Design review of an antibody Fv against a bacterial KTSC domain-containing protein

The starting design is an antibody Fv whose heavy chain (HC) and light chain (LC) both reach the target, a bacterial KTSC domain-containing protein or possibly one domain of it. Every structure and binding effect described here is computed, and none has been measured.

Target sequence: MEKYLNKSGNSGVEAYDIGLDYIKVKFKTSSLIYVYTYKIPGVREVNLMKGLAQQGLGLSTYISQHIKTNFERTE

Starting design: VH: QVQLVQSGAEVKKPGASVKVSCKASGYTFTYNDMHWVRQAPGQGLEWMGEIFPANGKTNYNEKFNTRVTMTRDTSTSTVYMELSSLRSEDTAVYYCVLDIVDENGYLMDYWGQGTTVTVSS VL: DIQLTQSPSFLSASVGDRVTITCSASTSISYAEWYQQKPGKAPKLLIYTGSKLASGVPSRFSGSGSGTEFTLTISSLQPEDFATYYCHQSRYYPYTFGQGTKLEIK

Here is the predicted structure of the unmutated complex.
């Protein structure tokens, strides 16, 4: 997994992994890895999340405001 | 201050190709994918495909898969859409389209001004 | 491809009216987007993730629905709202749009 740059300094996201049709997100306070896929939440949302992850800014906020619990699975 | 500025109108004959450019500014070009959408006169909207500027990877609508090529130039922050083997039904306005999450976490879309392509014999 | 079918295709209404446009998807999708387009202009995003207003969109616009049935509502029609409205899905490739609903002044 790649380290989230956390440009704000206060994000709950620790790391992420970008694949062809998914993004995996690791949060600082959880042992689980959250898997967001083109199936759930869908193509546009996953592609936006990949961009936010690479920017290192806004990913945690976007998840909390729009995605919420709409992930396919945890690992 | 995000802007998408497209190349000018084109008149083409059937069988020719057209290449439309879209120059982006006001954001980091490689962070967001760019889409192309077209609209024939008096008709609805049709998604053609997308390009990811970071690596140049594309996803095309299968309707155009053999005729469309999307490319980008990261040094000029420009994406290109080329449509080959033009037909009269390809007469349309072609838009580049960008989604950005703003500083408050809300989604904002940006559309280029559109490029009119006319295919006529 | 996921087909989106809007109803009605044409709607005539007066300033101050409440209007409702529906969008039916050929398969279940999580949510739809809604776009507004005025003549000679590019479309503008109104609603994303089913019910969220895009930046700068007035609160008289609202979106609802799930599964295969989605609705755009304008609670009190204003003169600037006469336009063509498109539903859109971006959950599955290829992205698709509804055929449009032209909202005309009565």
């Amino acid at each position: 997994m790649e380290k989230y740059l956390n440009k704000s300094g206060n994000s709950g996201v620790e790391a992420y992994d970008i694949g062809l049709d998914y993004i995996k997100v690791k949060f600082k306070t959880s042992s689980l890895i959250y898997v967001y896929t083109y199936k759930i939440p869908g193509v546009r949302e996953v592609n936006l999340m990949k961009g936010l992850a690479q920017q290192g800014l806004g990913l945690s906020t976007y998840i909390s405001q729009h995605i919420k619990t709409n992930f396919e699975r945890t690992e | 201050q995000v802007q998408l500025v497209q190349s000018g109108a084109e008149v083409k004959k059937p069988g020719a190709s057209v290449k439309v450019s879209c120059k982006a500014s006001g954001y980091t070009f490689t962070y967001n994918d760019m889409h192309w959408v077209r609209q024939a006169p008096g008709q609805g909207l049709e998604w053609m495909g997308e390009i990811f500027p970071a690596n140049g990877k594309t996803n095309y609508n299968e309707k155009f898969n053999t005729r469309v090529t999307m490319t980008r130039d990261t040094s000029t922050s420009t994406v290109y859409m080329e449509l080959s083997s033009l037909r009269s039904e390809d007469t349309a306005v072609y838009y580049c389209v960008l989604d950005i999450v703003d500083e408050n976490g809300y989604l904002m879309d940006y559309w280029g001004q559109g490029t009119t392509v006319t295919v006529s014999s | 491809d996921i087909q989106l079918t809007q109803s009605p295709s044409f709607l005539s209404a007066s300033v101050g009216d409440r209007v409702t446009i529906t969008c039916s998807a050929s398969t279940s999708i999580s949510y739809a987007e809604w776009y507004q387009q005025k003549p000679g202009k590019a479309p503008k995003l109104l609603i994303y993730t089913g019910s969220k207003l895009a930046s700068g969109v007035p609160s008289r616009f609202s979106g609802s629905g799930s599964g295969t049935e989605f609705t755009l509502t304008i609670s009190s029609l204003q003169p600037e709202d006469f336009a063509t409205y498109y539903c859109h899905q971006s959950r599955y490739y290829p992205y698709t749009f509804g055929q449009g609903t032209k909202l005309e002044i009565k």

Numbering runs sequentially along each chain rather than by an antibody scheme. Binder residues carry HC or LC, and residues without a chain label belong to the target.

The Fv sits across the target helix running from Val43 to Gln55. At one end, CDR-L3 makes backbone hydrogen bonds with Val43 and Arg44, while HC Asp99 and LC Glu33 form salt bridges with Arg44. Farther along, the HC loops meet Asn47, Leu48, Leu52 and Gln55. A neighbouring helix presents Tyr62 to CDR-H3 and His66 to both chains. Each round alters the reference, meaning the best design so far, and is judged against it. The starting design is the first reference.

Round 1. Engineered into the reference, the LC Y95P mutation is predicted to loosen binding severely. LC Tyr95, in CDR-L3, rests against target Val43, whereas the proline variant cannot be placed reliably on the target. Proline removes the aromatic ring and restricts the backbone, and either could disturb this loop. The reference stands.

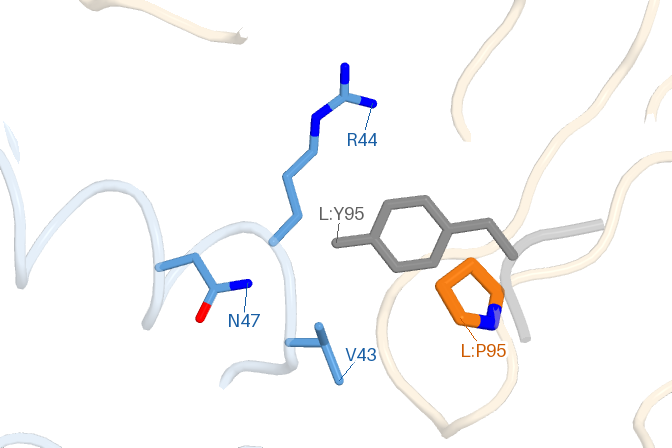
LC Y95P beside target Val43, Arg44 and Asn47, with the old side chain gray, the new one orange and target residues blue, as in every close-up. Dashes in these pictures mark polar contacts in a single prediction; some don't hold up in repeat predictions, and the text doesn't count them.

Round 2. Predicted affinity after LC R91F is sharply reduced. LC Arg91, also in CDR-L3, pairs its backbone with that of target Val43. The variant's binding geometry is too uncertain to assign contacts. Any residue but proline offers the same backbone groups, so the likely problem is a rigid, nonpolar ring where a flexible, polar side chain used to be. The mutation is dropped.

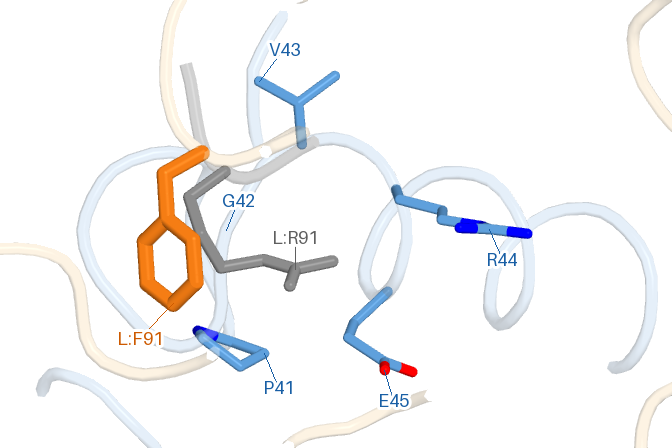
LC R91F overlaid on the reference pose, with target Pro41 through Glu45.

Round 3. Computed affinity following HC N32F turns out higher. HC Asn32, in CDR-H1, only grazes target Gln55. Phenylalanine lies against Leu48 and Gly51, and LC Ser90 gains a hydrogen bond to Arg44. Glycine leaves an open patch on a helix, and a flat ring can plausibly cover it while burying the neighbouring leucine. This variant becomes the reference.

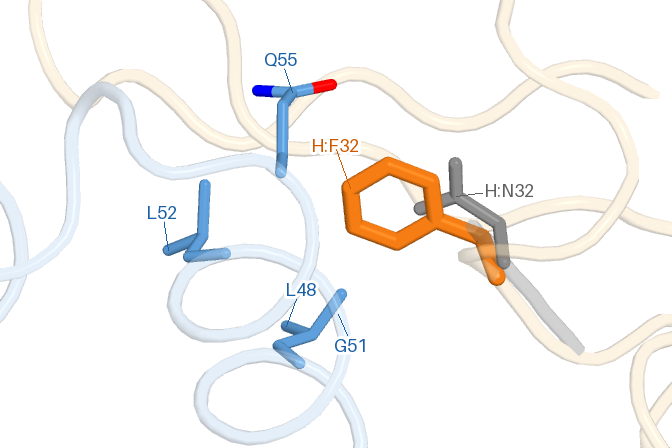
HC N32F with target Leu48, Gly51, Leu52 and Gln55.

Round 4. The LC Y93I mutation weakens predicted binding. LC Tyr93, in CDR-L3, touches target Tyr38 and Val43 and hydrogen-bonds to Asn47. Isoleucine retains only Val43, and LC Arg91 also loses contact with Gly42. Hydrophobic character alone seems insufficient here, since the shorter side chain has neither tyrosine's reach nor its hydroxyl. The tyrosine stays.

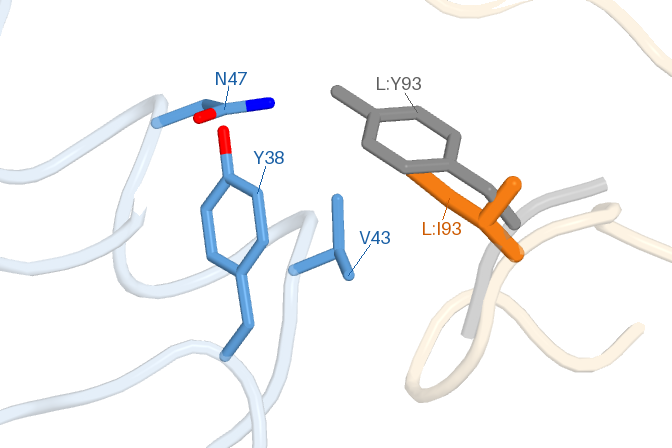
LC Y93I with target Tyr38, Val43 and Asn47.

Round 5. Modelled affinity after HC L107Y is essentially unchanged. HC Leu107, in CDR-H3, contacts target Leu48. Tyrosine keeps that contact, lies against Arg44 and hydrogen-bonds to it. New hydrogen bonds also join LC His88 to Arg44 and LC Ser30 to the Pro41 backbone. However, LC Tyr35 loses its hydrogen bond to Arg44, and LC Glu33 no longer presses against that residue. The arginine appears to exchange partners without net benefit, and the reference is retained.

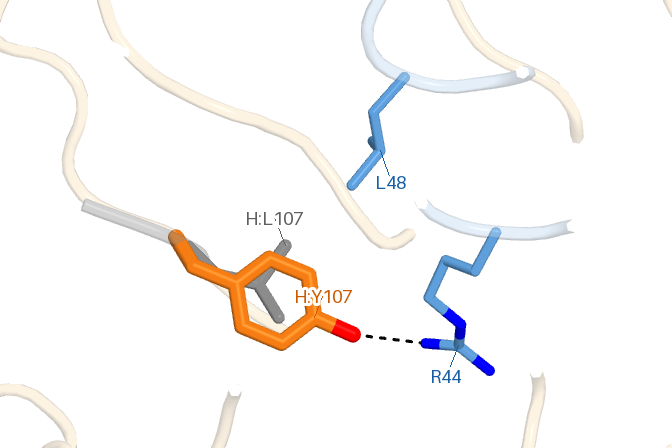
HC L107Y with target Arg44 and Leu48.

Round 6. Binding affinity following HC Y31I is predicted to be about the same. In the reference, HC Tyr31 of CDR-H1 lies over target Gln54 and Gln55. Isoleucine meets Gly51 and Gln55 instead, HC Phe32 gains contact with Leu52, and the added hydrogen bond from LC Ser90 to Arg44 disappears. This end of the helix seems to accept aliphatic cover as readily as aromatic. The mutation is not carried forward.

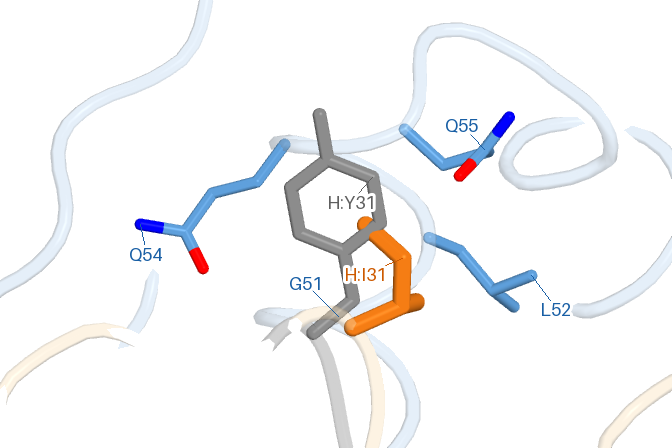
HC Y31I with target Gly51, Leu52, Gln54 and Gln55.

Round 7. Introduced into the reference, HC F32L loosens binding in the prediction. Leucine still touches target Gly51 but gives up the phenylalanine's contact with Leu48. Elsewhere, LC Tyr31 trades a hydrogen bond to Asn70 for one to Glu45. Together with round 3, this suggests that the position benefits from a side chain broad enough to span Gly51 and Leu48, which neither asparagine nor leucine does. HC Phe32 remains.

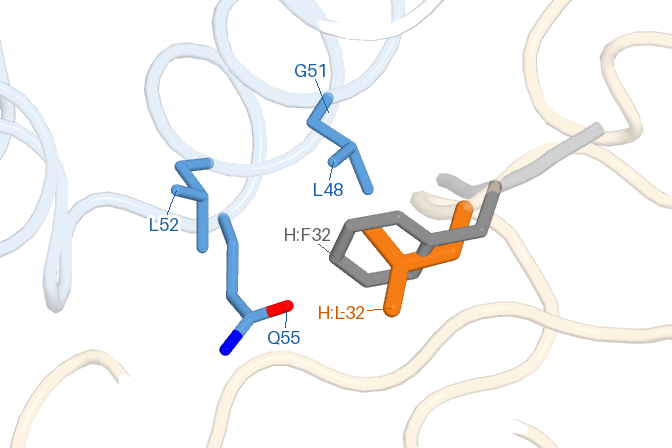
HC F32L with target Leu48, Gly51, Leu52 and Gln55.

Round 8. Expected affinity after LC Y95S is greatly reduced. Serine loses the tyrosine's hold on target Val43 and finds no lasting partner. LC Tyr31 no longer rests on Glu45, and an unfavourable approach between LC Glu33 and Glu45 is relieved, evidently without compensating. Serine lacks proline's backbone restriction, so the missing ring is the simplest explanation for both this result and round 1. The reference stands.

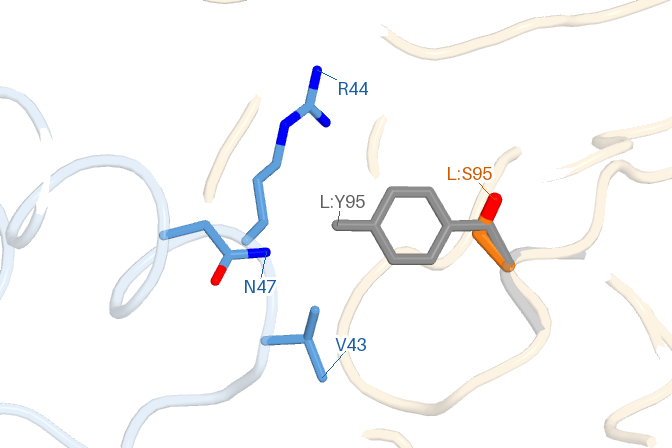
LC Y95S with target Val43, Arg44 and Asn47.

Round 9. Predicted affinity following LC H88Y turns out much lower. At this CDR-L3 position, histidine and tyrosine alike only brush target Arg44, so direct contacts do not explain the drop. Nearby, LC Ser90 loses a hydrogen bond to Arg44 and LC Arg91 loses contact with Gly42. The larger ring may unsettle the loop, though that is conjecture. The histidine is kept.

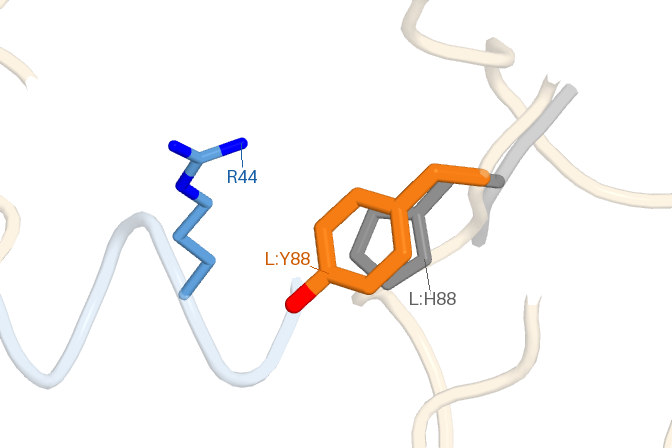
LC H88Y with target Arg44.

Round 10. Made together, HC D33E and HC V101W are predicted to weaken binding drastically. HC Asp33, in CDR-H1, scarcely reaches target Asn47, while HC Val101, in CDR-H3, nestles among Leu48, Leu52 and Tyr62. The double mutant has no dependable modelled orientation. Tryptophan may be too large for the hydrophobic recess between the helices, but its effect cannot be separated from the glutamate's. Both mutations are discarded.

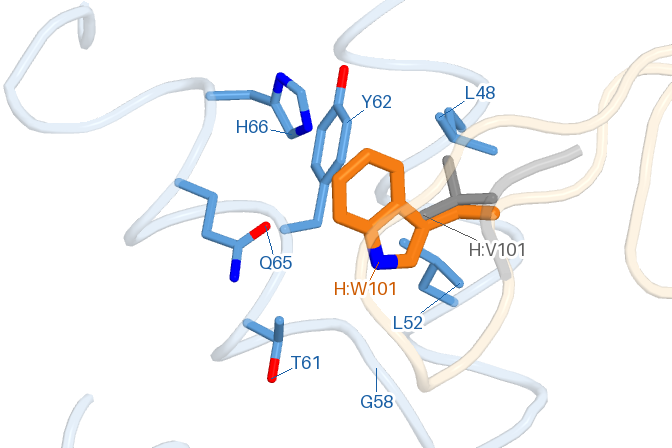
HC V101W with target Leu48, Leu52, Gly58, Thr61, Tyr62, Gln65 and His66.

Round 11. Computed affinity after HC Y31F is about level with the reference. Phenylalanine covers target Gln54 and Gln55 just as tyrosine does, so the hydroxyl appears dispensable. As in round 6, LC Ser90 loses its added hydrogen bond to Arg44 at no evident cost. The reference does not change.

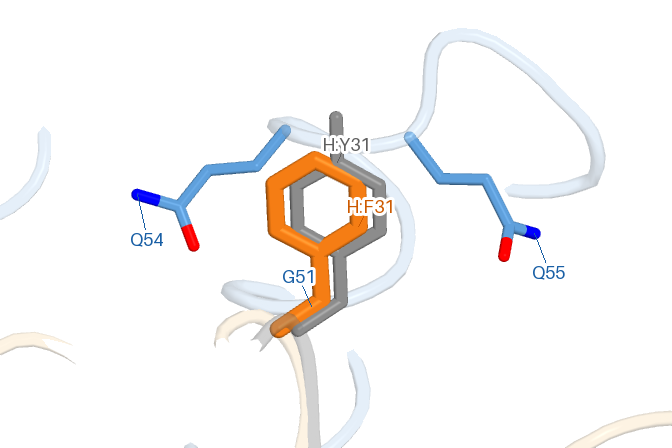
HC Y31F with target Gly51, Gln54 and Gln55.

Round 12. Modelled affinity following HC Y31D turns out far lower. Tyrosine's contacts with target Gln54 and Gln55 give way to a complex too uncertain to interpret. Tyrosine, phenylalanine and isoleucine all offer nonpolar surface here, whereas aspartate is short, charged and costly to strip of water. That difference probably underlies the result, and the mutation is dropped.

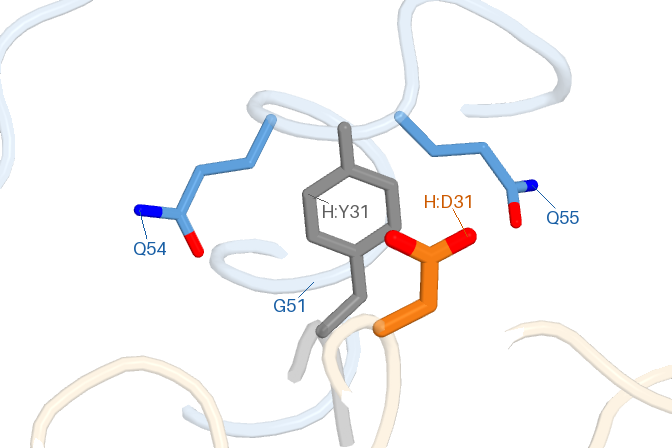
HC Y31D overlaid on the reference pose, with target Gly51, Gln54 and Gln55.

Round 13. Combined in the reference, HC D33E and LC Y95A loosen predicted binding by a wide margin. The longer HC Glu33 now lies against target Asn47 and hydrogen-bonds to it, but LC Ala95 loses Val43. Hydrogen bonds from LC Tyr93 to Asn47 and from LC Tyr31 to Asn70 also vanish. Rounds 1 and 8 show that replacing LC Tyr95 can produce such a drop by itself, so the effect of HC D33E remains unresolved. Neither mutation is kept.

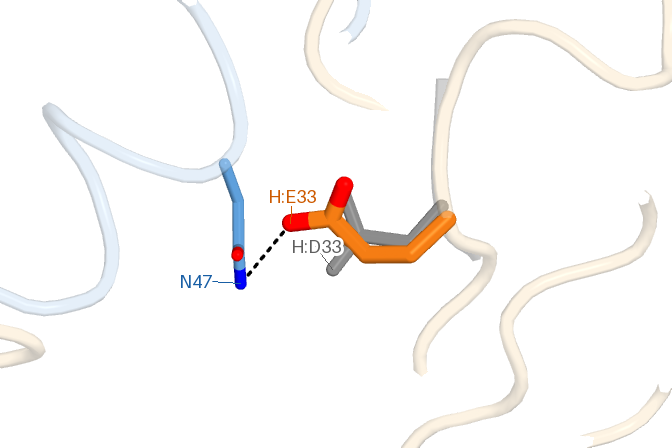
HC D33E with target Asn47.

Round 14. Predicted affinity after LC R91Q is improved. In the reference, LC Arg91 forms a salt bridge with target Glu45 but also brings its positive charge close to Arg44. Glutamine gives up both interactions, preserves the Gly42 contact and the backbone bond to Val43, and adds a hydrogen bond to the Lys39 backbone. LC Thr49 gains a hydrogen bond to Glu45, and LC Glu33 no longer crowds that residue. Hydrogen bonds from LC Tyr31 to Asn70 and from LC Ser90 to Arg44 are lost. A neutral amide plausibly avoids repulsion while keeping the polarity and flexibility that phenylalanine lacks in round 2. This variant becomes the reference.

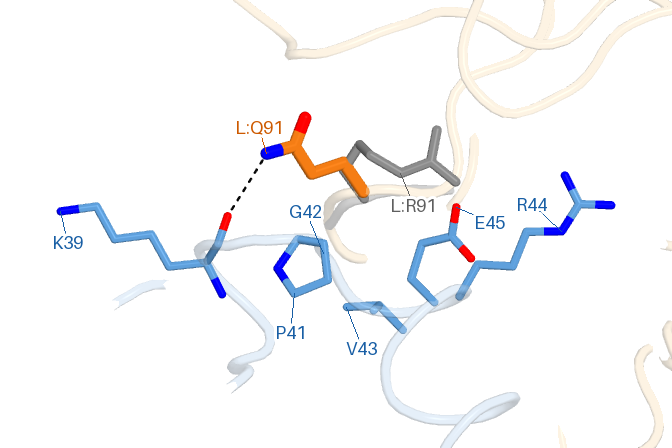
LC R91Q with target Lys39 and Pro41 through Glu45.

Round 15. Binding affinity following HC F52S is computed to be lower. HC Phe52, in CDR-H2, leans on target Asn47, while serine makes no persistent contact. HC Asp33 gains a hydrogen bond to Asn47, LC Ser90 regains one to Arg44 and LC Tyr95 reaches Arg44, though LC Thr49 loses its bond to Glu45. These gains apparently fail to replace the surface buried by the ring. The phenylalanine stays.

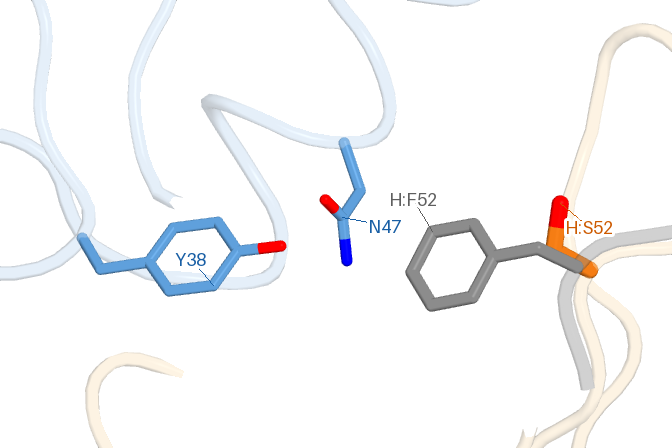
HC F52S with target Tyr38 and Asn47.

Round 16. Engineered together, HC Y106L and LC T49Y are expected to preserve binding. Neither residue at HC position 106, in CDR-H3, engages the target consistently. In CDR-L2, LC Tyr49 replaces the threonine's hydrogen bond to Glu45 with packing against Glu45, His66 and Ile67 and a hydrogen bond to Asn70. The broader footprint brings no net gain, and the contacts do not say why. The two mutations might offset each other, and neither is carried forward.

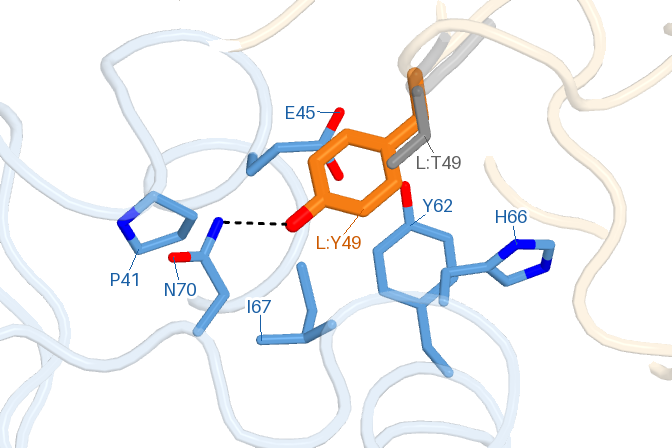
LC T49Y with target Pro41, Glu45, Tyr62, His66, Ile67 and Asn70.

Round 17. Modelled affinity after LC S30L and LC K52S is improved. LC Ser30, in CDR-L1, has no stable partner, whereas leucine settles against target Ile40 and Pro41. LC Lys52, in CDR-L2, touches His66 and hydrogen-bonds to the Gln65 backbone, but sits near the like charge of Lys68. Serine replaces these interactions with a hydrogen bond to His66. LC Tyr48 gains contact with Tyr62 and LC Tyr95 with Arg44, although LC Glu33 again approaches Glu45. New hydrophobic burial and relief of repulsion are both plausible causes, and the round cannot separate them. The pair enters the reference.

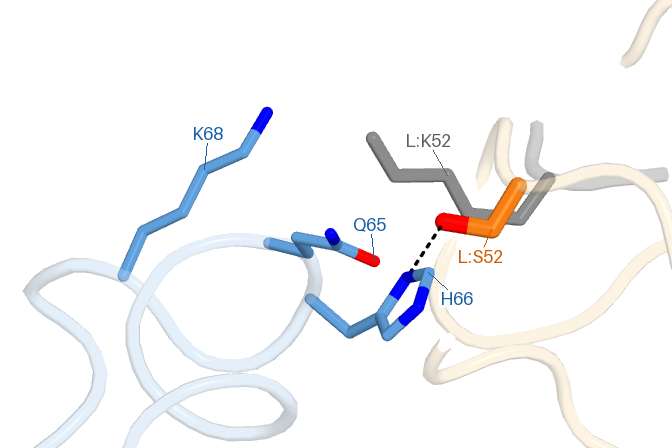
LC K52S with target Gln65, His66 and Lys68.

Round 18. Predicted affinity following HC M108N turns out roughly unchanged. Neither methionine nor asparagine at this CDR-H3 position makes sustained contact with the target, which probably explains the tolerance. HC Val101 loses its contact with Leu48 without a clear penalty. The reference is retained.

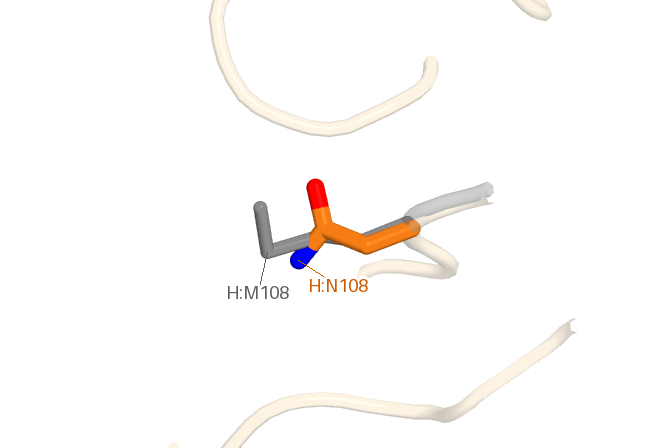
HC M108N, with no target residue close enough to be drawn.

The best design overall comes from round 17 and carries HC N32F with LC S30L, K52S and R91Q. It is predicted to bind far better than the starting design, and its interface is modelled with confidence.

Final design: VH: QVQLVQSGAEVKKPGASVKVSCKASGYTFTYFDMHWVRQAPGQGLEWMGEIFPANGKTNYNEKFNTRVTMTRDTSTSTVYMELSSLRSEDTAVYYCVLDIVDENGYLMDYWGQGTTVTVSS VL: DIQLTQSPSFLSASVGDRVTITCSASTSILYAEWYQQKPGKAPKLLIYTGSSLASGVPSRFSGSGSGTEFTLTISSLQPEDFATYYCHQSQYYPYTFGQGTKLEIK

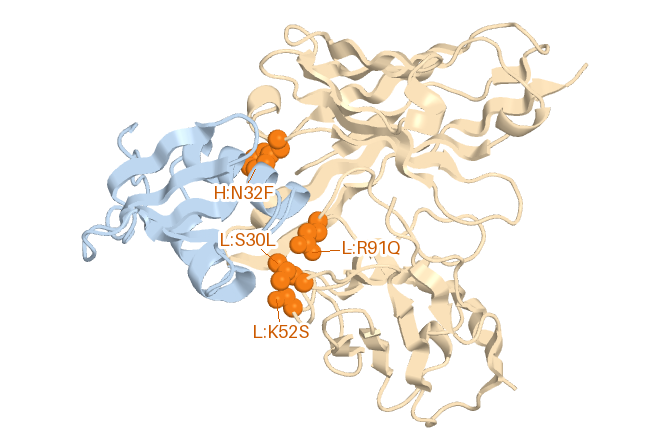
The whole final complex, with the target pale blue, the binder pale orange and side chains that differ from the start shown as orange spheres.

For this target, the predictions favor aromatic cover along the Val43 to Gln55 helix: LC Tyr95 against Val43 and Arg44, LC Tyr93 across Tyr38 and Val43, HC Phe52 on Asn47, and HC Phe32 over Leu48 and Gly51. HC position 31 accepts tyrosine, phenylalanine or isoleucine near Gln55. HC Val101 and HC Leu107 supply aliphatic contact around Leu48, and the final model holds Arg44 with salt bridges from HC Asp99 and LC Glu33, though neither acid is varied. At LC position 91, the predictions favor a neutral, polar side chain that can reach the Lys39 backbone. They also favor, as a pair, leucine at LC position 30 against Ile40 and Pro41 and serine at LC position 52 beside His66.

The same predictions argue against shrinking those aromatic residues at LC 93, LC 95, HC 32 and HC 52, and against aspartate at HC 31, phenylalanine at LC 91 or tyrosine at LC 88. Tryptophan at HC 101 is suspect, though it appears only alongside another mutation. Positive charge near target Arg44 or Lys68 also seems best avoided. Extra contacts do not by themselves raise predicted affinity, and the favored changes are those that cover open nonpolar surface or ease repulsion while preserving the CDR-L3 backbone bonds to Val43 and Arg44.